A proline set within a helix marks the site we are looking at, a mostly helical surface where hydrophobic side chains lie among charged ones. It belongs to our target, a DUF1232 domain-containing protein from a Marinimicrobia bacterium.

Here is the target: MNIQENIVTLTQEDKVKYQNQIHGFDLSKKTELMKSVPEKLNGLIQKDTLNSIQVQLINDLVQLYKLLEDNPNMDEEIQKKILFALDYFSNVDDEIPDTIPVFGLLDDLAVIKWIVKGLKGTLQKKVLS

And here is our starting minibinder, 63 residues long: MKFFRFFLKNLKKLGSGDEEEFLEKLRKFAKRNPGLSPEEAVAMLPAMLYLFLILVRLRREEQ

Co-folded model of the target and the binder:
Amino acid sequence: MNIQENIVTLTQEDKVKYQNQIHGFDLSKKTELMKSVPEKLNGLIQKDTLNSIQVQLINDLVQLYKLLEDNPNMDEEIQKKILFALDYFSNVDDEIPDTIPVFGLLDDLAVIKWIVKGLKGTLQKKVLS
Amino acid sequence: MKFFRFFLKNLKKLGSGDEEEFLEKLRKFAKRNPGLSPEEAVAMLPAMLYLFLILVRLRREEQ
Repeated sequence: MNIQENIVTLTQEDKVKYQNQIHGFDLSKKTELMKSVPEKLNGLIQKDTLNSIQVQLINDLVQLYKLLEDNPNMDEEIQKKILFALDYFSNVDDEIPDTIPVFGLLDDLAVIKWIVKGLKGTLQKKVLS
Repeated sequence: MKFFRFFLKNLKKLGSGDEEEFLEKLRKFAKRNPGLSPEEAVAMLPAMLYLFLILVRLRREEQ
């Protein structure tokens, strides 16, 4: 179920920048984000015709949200990674015109996929250890 | 199969009024998105149900 042949990968410079932003993420925003993100995701689903990029974004973001909800005591740095991804989506995706945000959608998908991939590795290490 | 069992289990968590509301949202989603592949449309079902359950819970917590 993947349509990912054109997914942009992040540069190393982007990864360092986002890792710094994740580390400094304000955890006091968690409660507000956990209330607002479901509304924004639902709004996207109910008001817009979705393309394959948006389907992938929504599924990844719901997966991340579920991890936070199911694991409220998980490591704070893991929580910050998830919250950064949710906040990143929330701040960028208020409207999706057909043409102008194509690069923004590809950038959003790249950031979210990078976070999902990193979290799978981190959680797998903890389980195996 | 795990998806089907997961979907049915969570669908049963809804009361009859909420279930009808969710099924209507699914019907509208399908009409709005005729260009999605069957695989993409099916992949959206668990996400939509989970979000709906969250939103129902959040509505009830606002009491």

Every structure and binding effect you will meet comes from calculation, and only experiments could confirm them. In the starting model, the binder's third helix lies along the target's helices, including that proline, P38, while its second helix and the following loop meet a target loop around T49 and L50. Swaps always refer to the binder, and each mutant is built on, and compared with, the best design so far.

We begin with P38D+I54P. The binder's own P38 has no steady target contact, while its I54 rests against the target's P38 and Y65. The mutant is a far poorer predicted binder, with no reliable docking arrangement. Proline lacks the amide hydrogen a helix needs, so it may distort the contact helix, though the aspartate could contribute too.

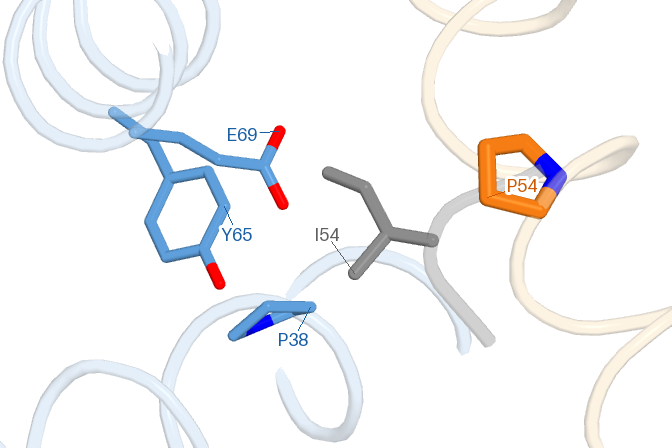
I54P near target P38, Y65 and E69, with the old side chain gray, the new one orange and the target's residues blue. Throughout, dashed lines are the polar contacts of just the one model drawn; some don't hold up in repeat predictions, and the text doesn't count them.

In L51A+L55F, we change two binder leucines: L51 sits against target P38, L41 and V62, and L55 against P38, E39 and N42. The pair is predicted to weaken binding greatly. The model cannot place the binder with confidence, perhaps because alanine leaves a hollow, phenylalanine crowds its neighbors, or both.

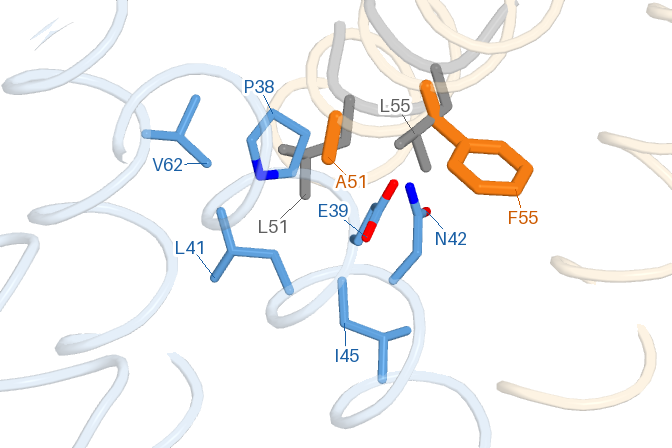
L51A and L55F with target P38, E39, L41, N42, I45 and V62.

M48T+L55E changes that same L55, along with a methionine that leans on target I45. Predicted binding is much weaker. The threonine only grazes I45, and the glutamate only grazes N42. Hydrophobic coverage probably suffers at both spots, and the new negative charge may be repelled by target E39.

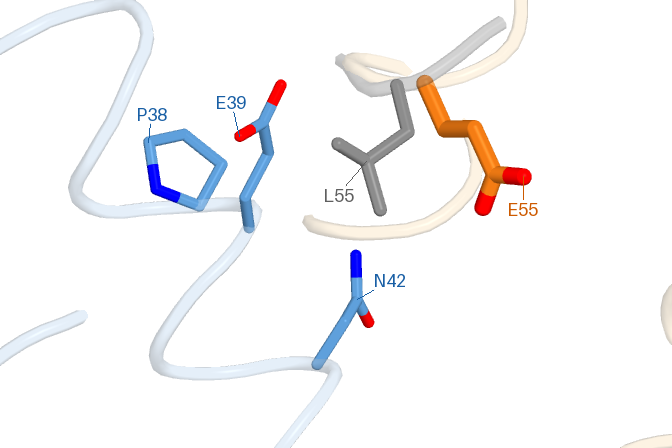
L55E beside target P38, E39 and N42.

Now consider A43G+Y50I. Binder A43 just brushes target N59, whereas Y50 lies against V62, Y65 and K66 and hydrogen-bonds to E69. Predicted binding hardly changes, so we keep the starting design. Glycine still brushes N59, and isoleucine retains V62 and K66 but loses Y65 and E69. Binder L51 trades V62 for N42, and L58 reaches target P38, a repacking that may compensate.

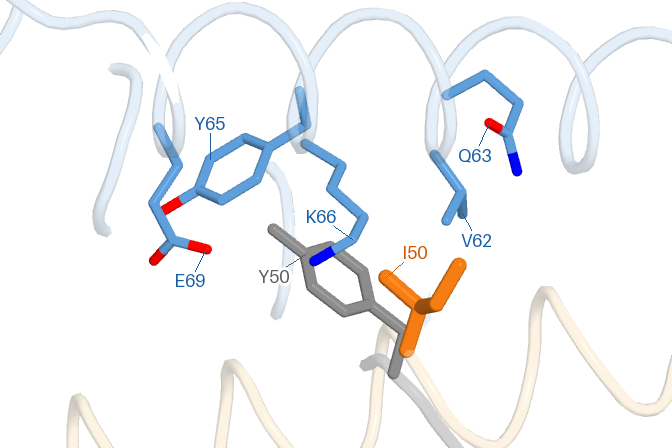
Y50I among target V62, Q63, Y65, K66 and E69.

A43V+L58Q returns to the alanine near target N59 and also replaces a leucine resting on target K35. This mutant is predicted to strengthen binding and becomes the best design so far. Valine now fits against N59, while glutamine keeps K35 and hydrogen-bonds to the backbone of M34. Binder N33 and M44 pick up target T49 and L50 respectively, although L36 slips from V55. Either the fuller packing or the new polar bond could explain the gain.

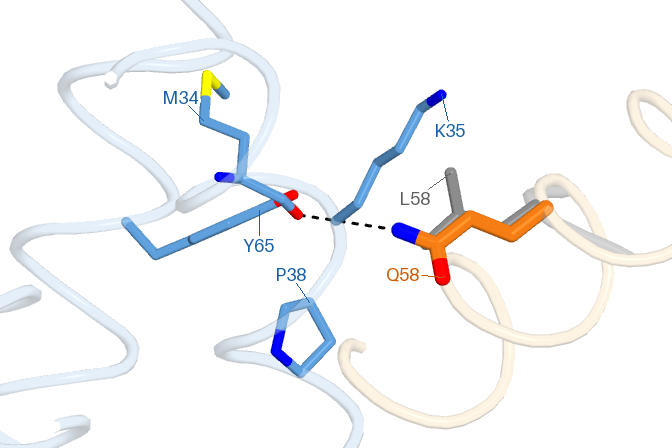
L58Q with target M34, K35, P38 and Y65.

From there we try L51Y+Q58S, changing the leucine against target P38, L41 and V62 and the glutamine at M34 and K35. The result is a much poorer predicted binder, with no trustworthy placement. Tyrosine may be too large for the leucine's hydrophobic seat, and serine too short to reach M34.

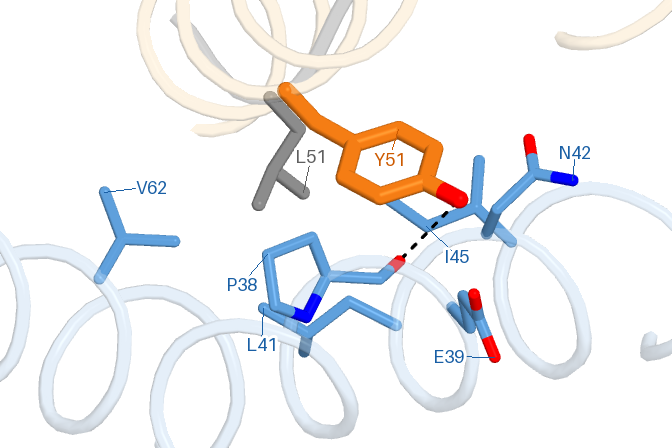
L51Y surrounded by target P38, E39, L41, N42, I45 and V62.

F29G+Q58L removes a second-helix ring that covers target I45 and L50, and turns the glutamine at M34 and K35 back into leucine. Binding is predicted to weaken sharply, and no dependable complex emerges. Since the starting design docks with leucine at 58, suspicion falls on the glycine, which removes a hydrophobic contact and can loosen a helix.

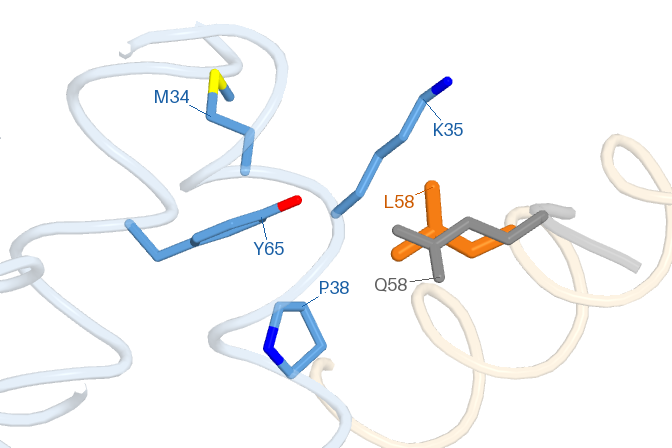
Q58L near target M34, K35, P38 and Y65.

With L36I+A47R, we alter a loop leucine that skims target V55 and a third-helix alanine that lies against V62. Here we get a far poorer predicted binder. Neither new residue holds a steady contact, the binder shifts position, and its R32 loses a backbone hydrogen bond to target T49. A long, charged arginine plausibly cannot fit where the helices approach so closely.

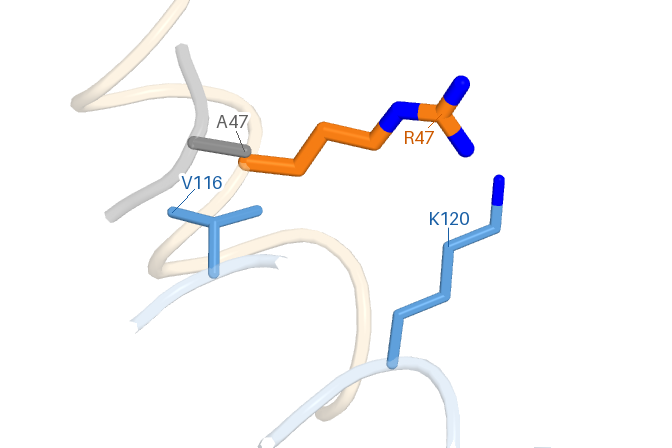
A47R near target V116 and K120, with the old binder laid onto the new pose.

S16P+K31R changes second-helix residues that have no regular contact with the target. Predicted binding stays about level, and the swaps are left behind. Both new residues also stay clear of the target, which may explain the tolerance, although binder Q58 gains a hydrogen bond to the backbone of target K35.

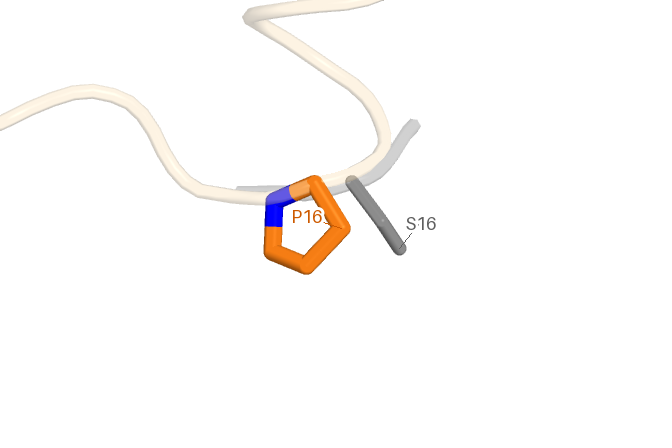
S16P, with no target residue close enough to draw.

Next is F6Y+M48V. In this model, F6 of the binder's first helix touches target K66, and M48 sits on I45. The combination is predicted to weaken binding. Tyrosine scarcely reaches K66; valine still meets I45, but binder N33 and M44 lose their packing on target T49 and L50. A short, branched residue may support this region less well than methionine, though we cannot separate the swaps.

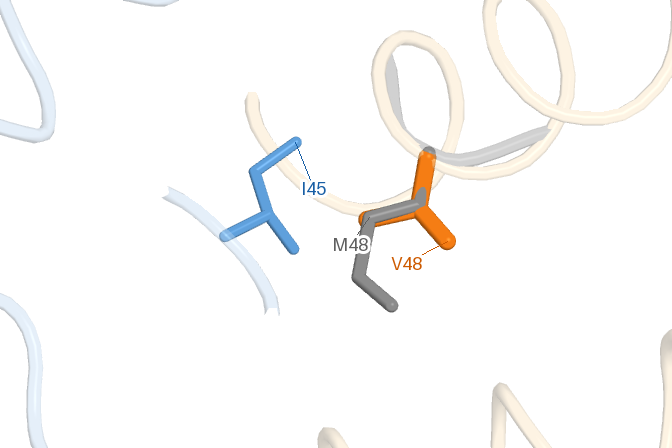
M48V next to target I45.

P46N+E62A involves two third-helix residues, neither in steady contact with the target. It is a better predicted binder and takes over as the best design so far. The new residues make no steady contacts either, so the interface offers no explanation. Removing a mid-helix proline and adding a helix-friendly alanine might steady the binder itself.

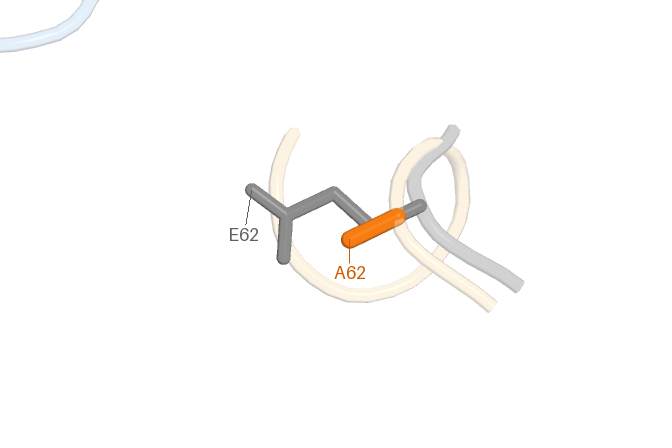
E62A, with no target residue within drawing range.

On that background comes F6Q+N10Q, in the first helix, where neither F6 nor N10 now touches the target consistently. We see essentially no change in predicted binding and keep neither swap. The glutamines make no lasting contacts, suggesting that the ring at 6 is dispensable here.

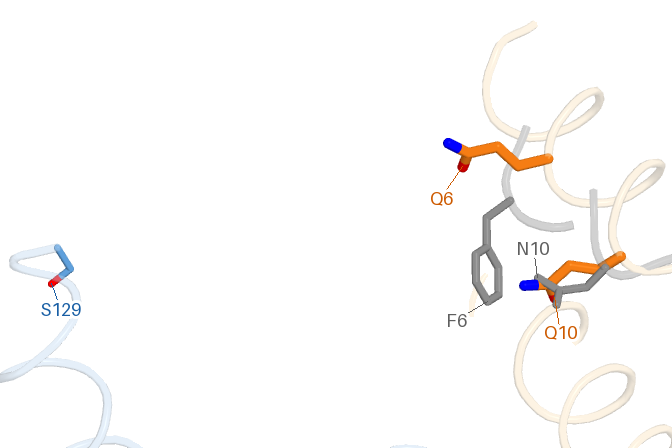
F6Q and N10Q with target S129.

F6W+V43W puts tryptophan at that same noncontacting position and in place of the valine against target N59. This is predicted to weaken binding severely, leaving no convincing bound arrangement. Position 43 has accommodated glycine, alanine and valine, so a bulky double ring may simply exceed the room there, though W6 could share the blame.

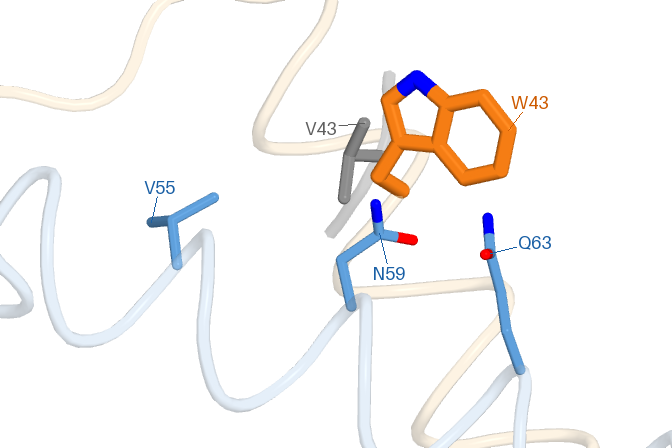
V43W near target V55, N59 and Q63, with the mutant laid onto the earlier design's pose.

Take K12A+A41M, in the first and third helices, where neither original residue engages the target steadily. As a predicted binder it is about equal, and we pass it over. The replacements stay out of the interface too, and the loss of binder R32's hydrogen bond to the backbone of target Q46 seems to cost little.

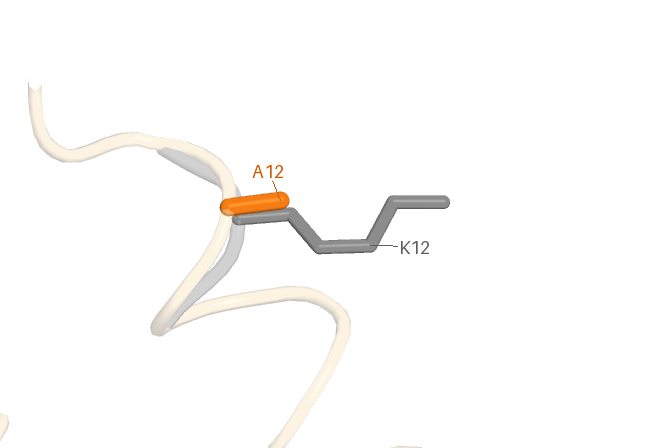
K12A, with no target residue near enough to show.

K2P+E39Y also changes binder residues without steady target contacts. Predicted binding is much the same, so the best design so far stands. Neither replacement finds a partner, and proline this near the start of the chain probably has little helix to disturb.

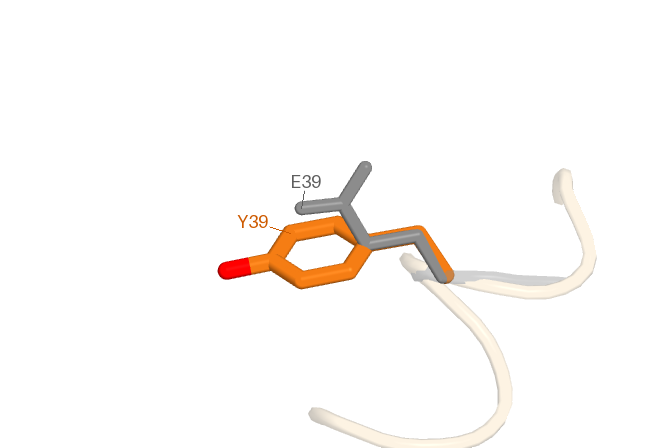
E39Y, with no target residue close enough to appear.

In L36A+E40Q, the binder's loop leucine lightly touches target L50 and V55, while its glutamate hydrogen-bonds to S52 and rests on V55. The mutant is a poorer predicted binder. Alanine loses contact, glutamine keeps V55 but not the S52 bond, and binder F29 comes away from target L50. A charged carboxylate may suit the serine better, or the leucine may help brace this corner.

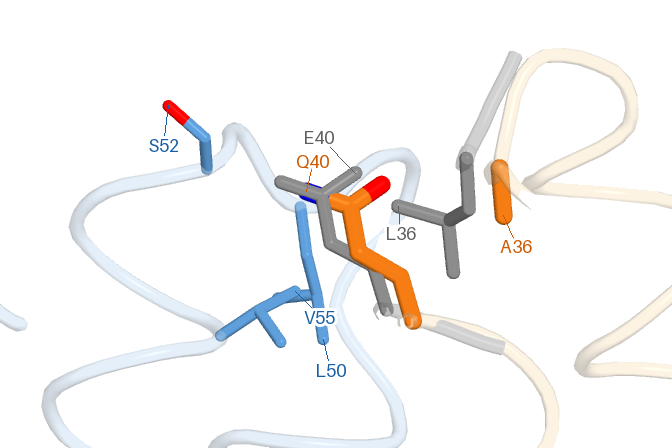
L36A and E40Q with target L50, S52 and V55.

K2P+A47P pairs the noncontacting lysine with an alanine that now just brushes target I58 and V62. Predicted binding weakens drastically, and the model finds no secure placement. Because K2P was tolerated alongside E39Y, the likelier cause is P47, which could kink the main contact helix.

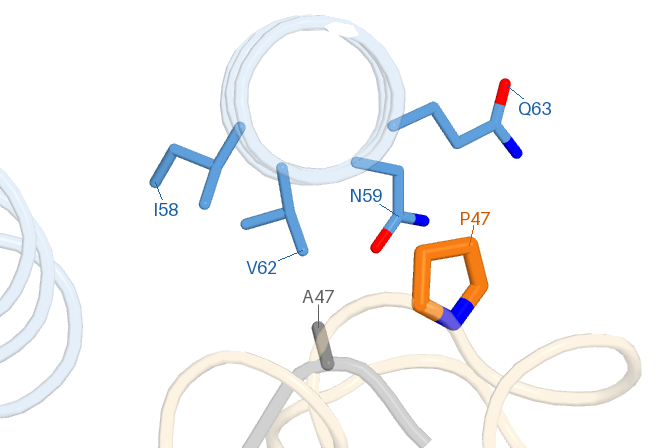
A47P facing target I58, N59, V62 and Q63.

The best design overall carries A43V+P46N+L58Q+E62A. It is a better predicted binder than the start, with a confidently modelled interface.

Its sequence is: MKFFRFFLKNLKKLGSGDEEEFLEKLRKFAKRNPGLSPEEAVVMLNAMLYLFLILVRQRREAQ

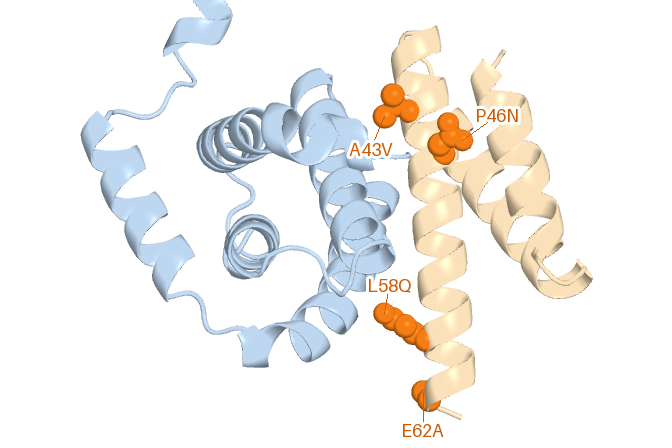
The whole final complex, with the target pale blue, the binder pale orange and the side chains that differ from the start as orange spheres.

So what does this target want? Bearing in mind that the swaps came in pairs, the predictions favor an unbroken third helix with a hydrophobic face: leucines at 51 and 55 and isoleucine at 54 around target P38, and methionines at 44 and 48 over target I45. Binder F29 adds an aromatic cover for target I45 and L50. Position 47 appears to need something as small as alanine, and 43 a modest side chain such as valine against target N59.

Around that core, the favored design has polar partners: binder E40 for target S52, R32 and N33 for the backbone around the target loop, and R57 in a salt bridge with target E69. Binder Y50 also bonds to E69, though isoleucine is tolerated there. Glutamine at 58 arrives with a gain, but its contacts do not persist in the final model.

The predictions argue against proline at 47 or 54, bulk at 43, 47 or 51, a ring or negative charge at 55, and shrinking 29, 48 or 51. Many positions away from the interface look forgiving, yet they deserve attention, since a pair of swaps with no steady target contact is predicted to strengthen binding.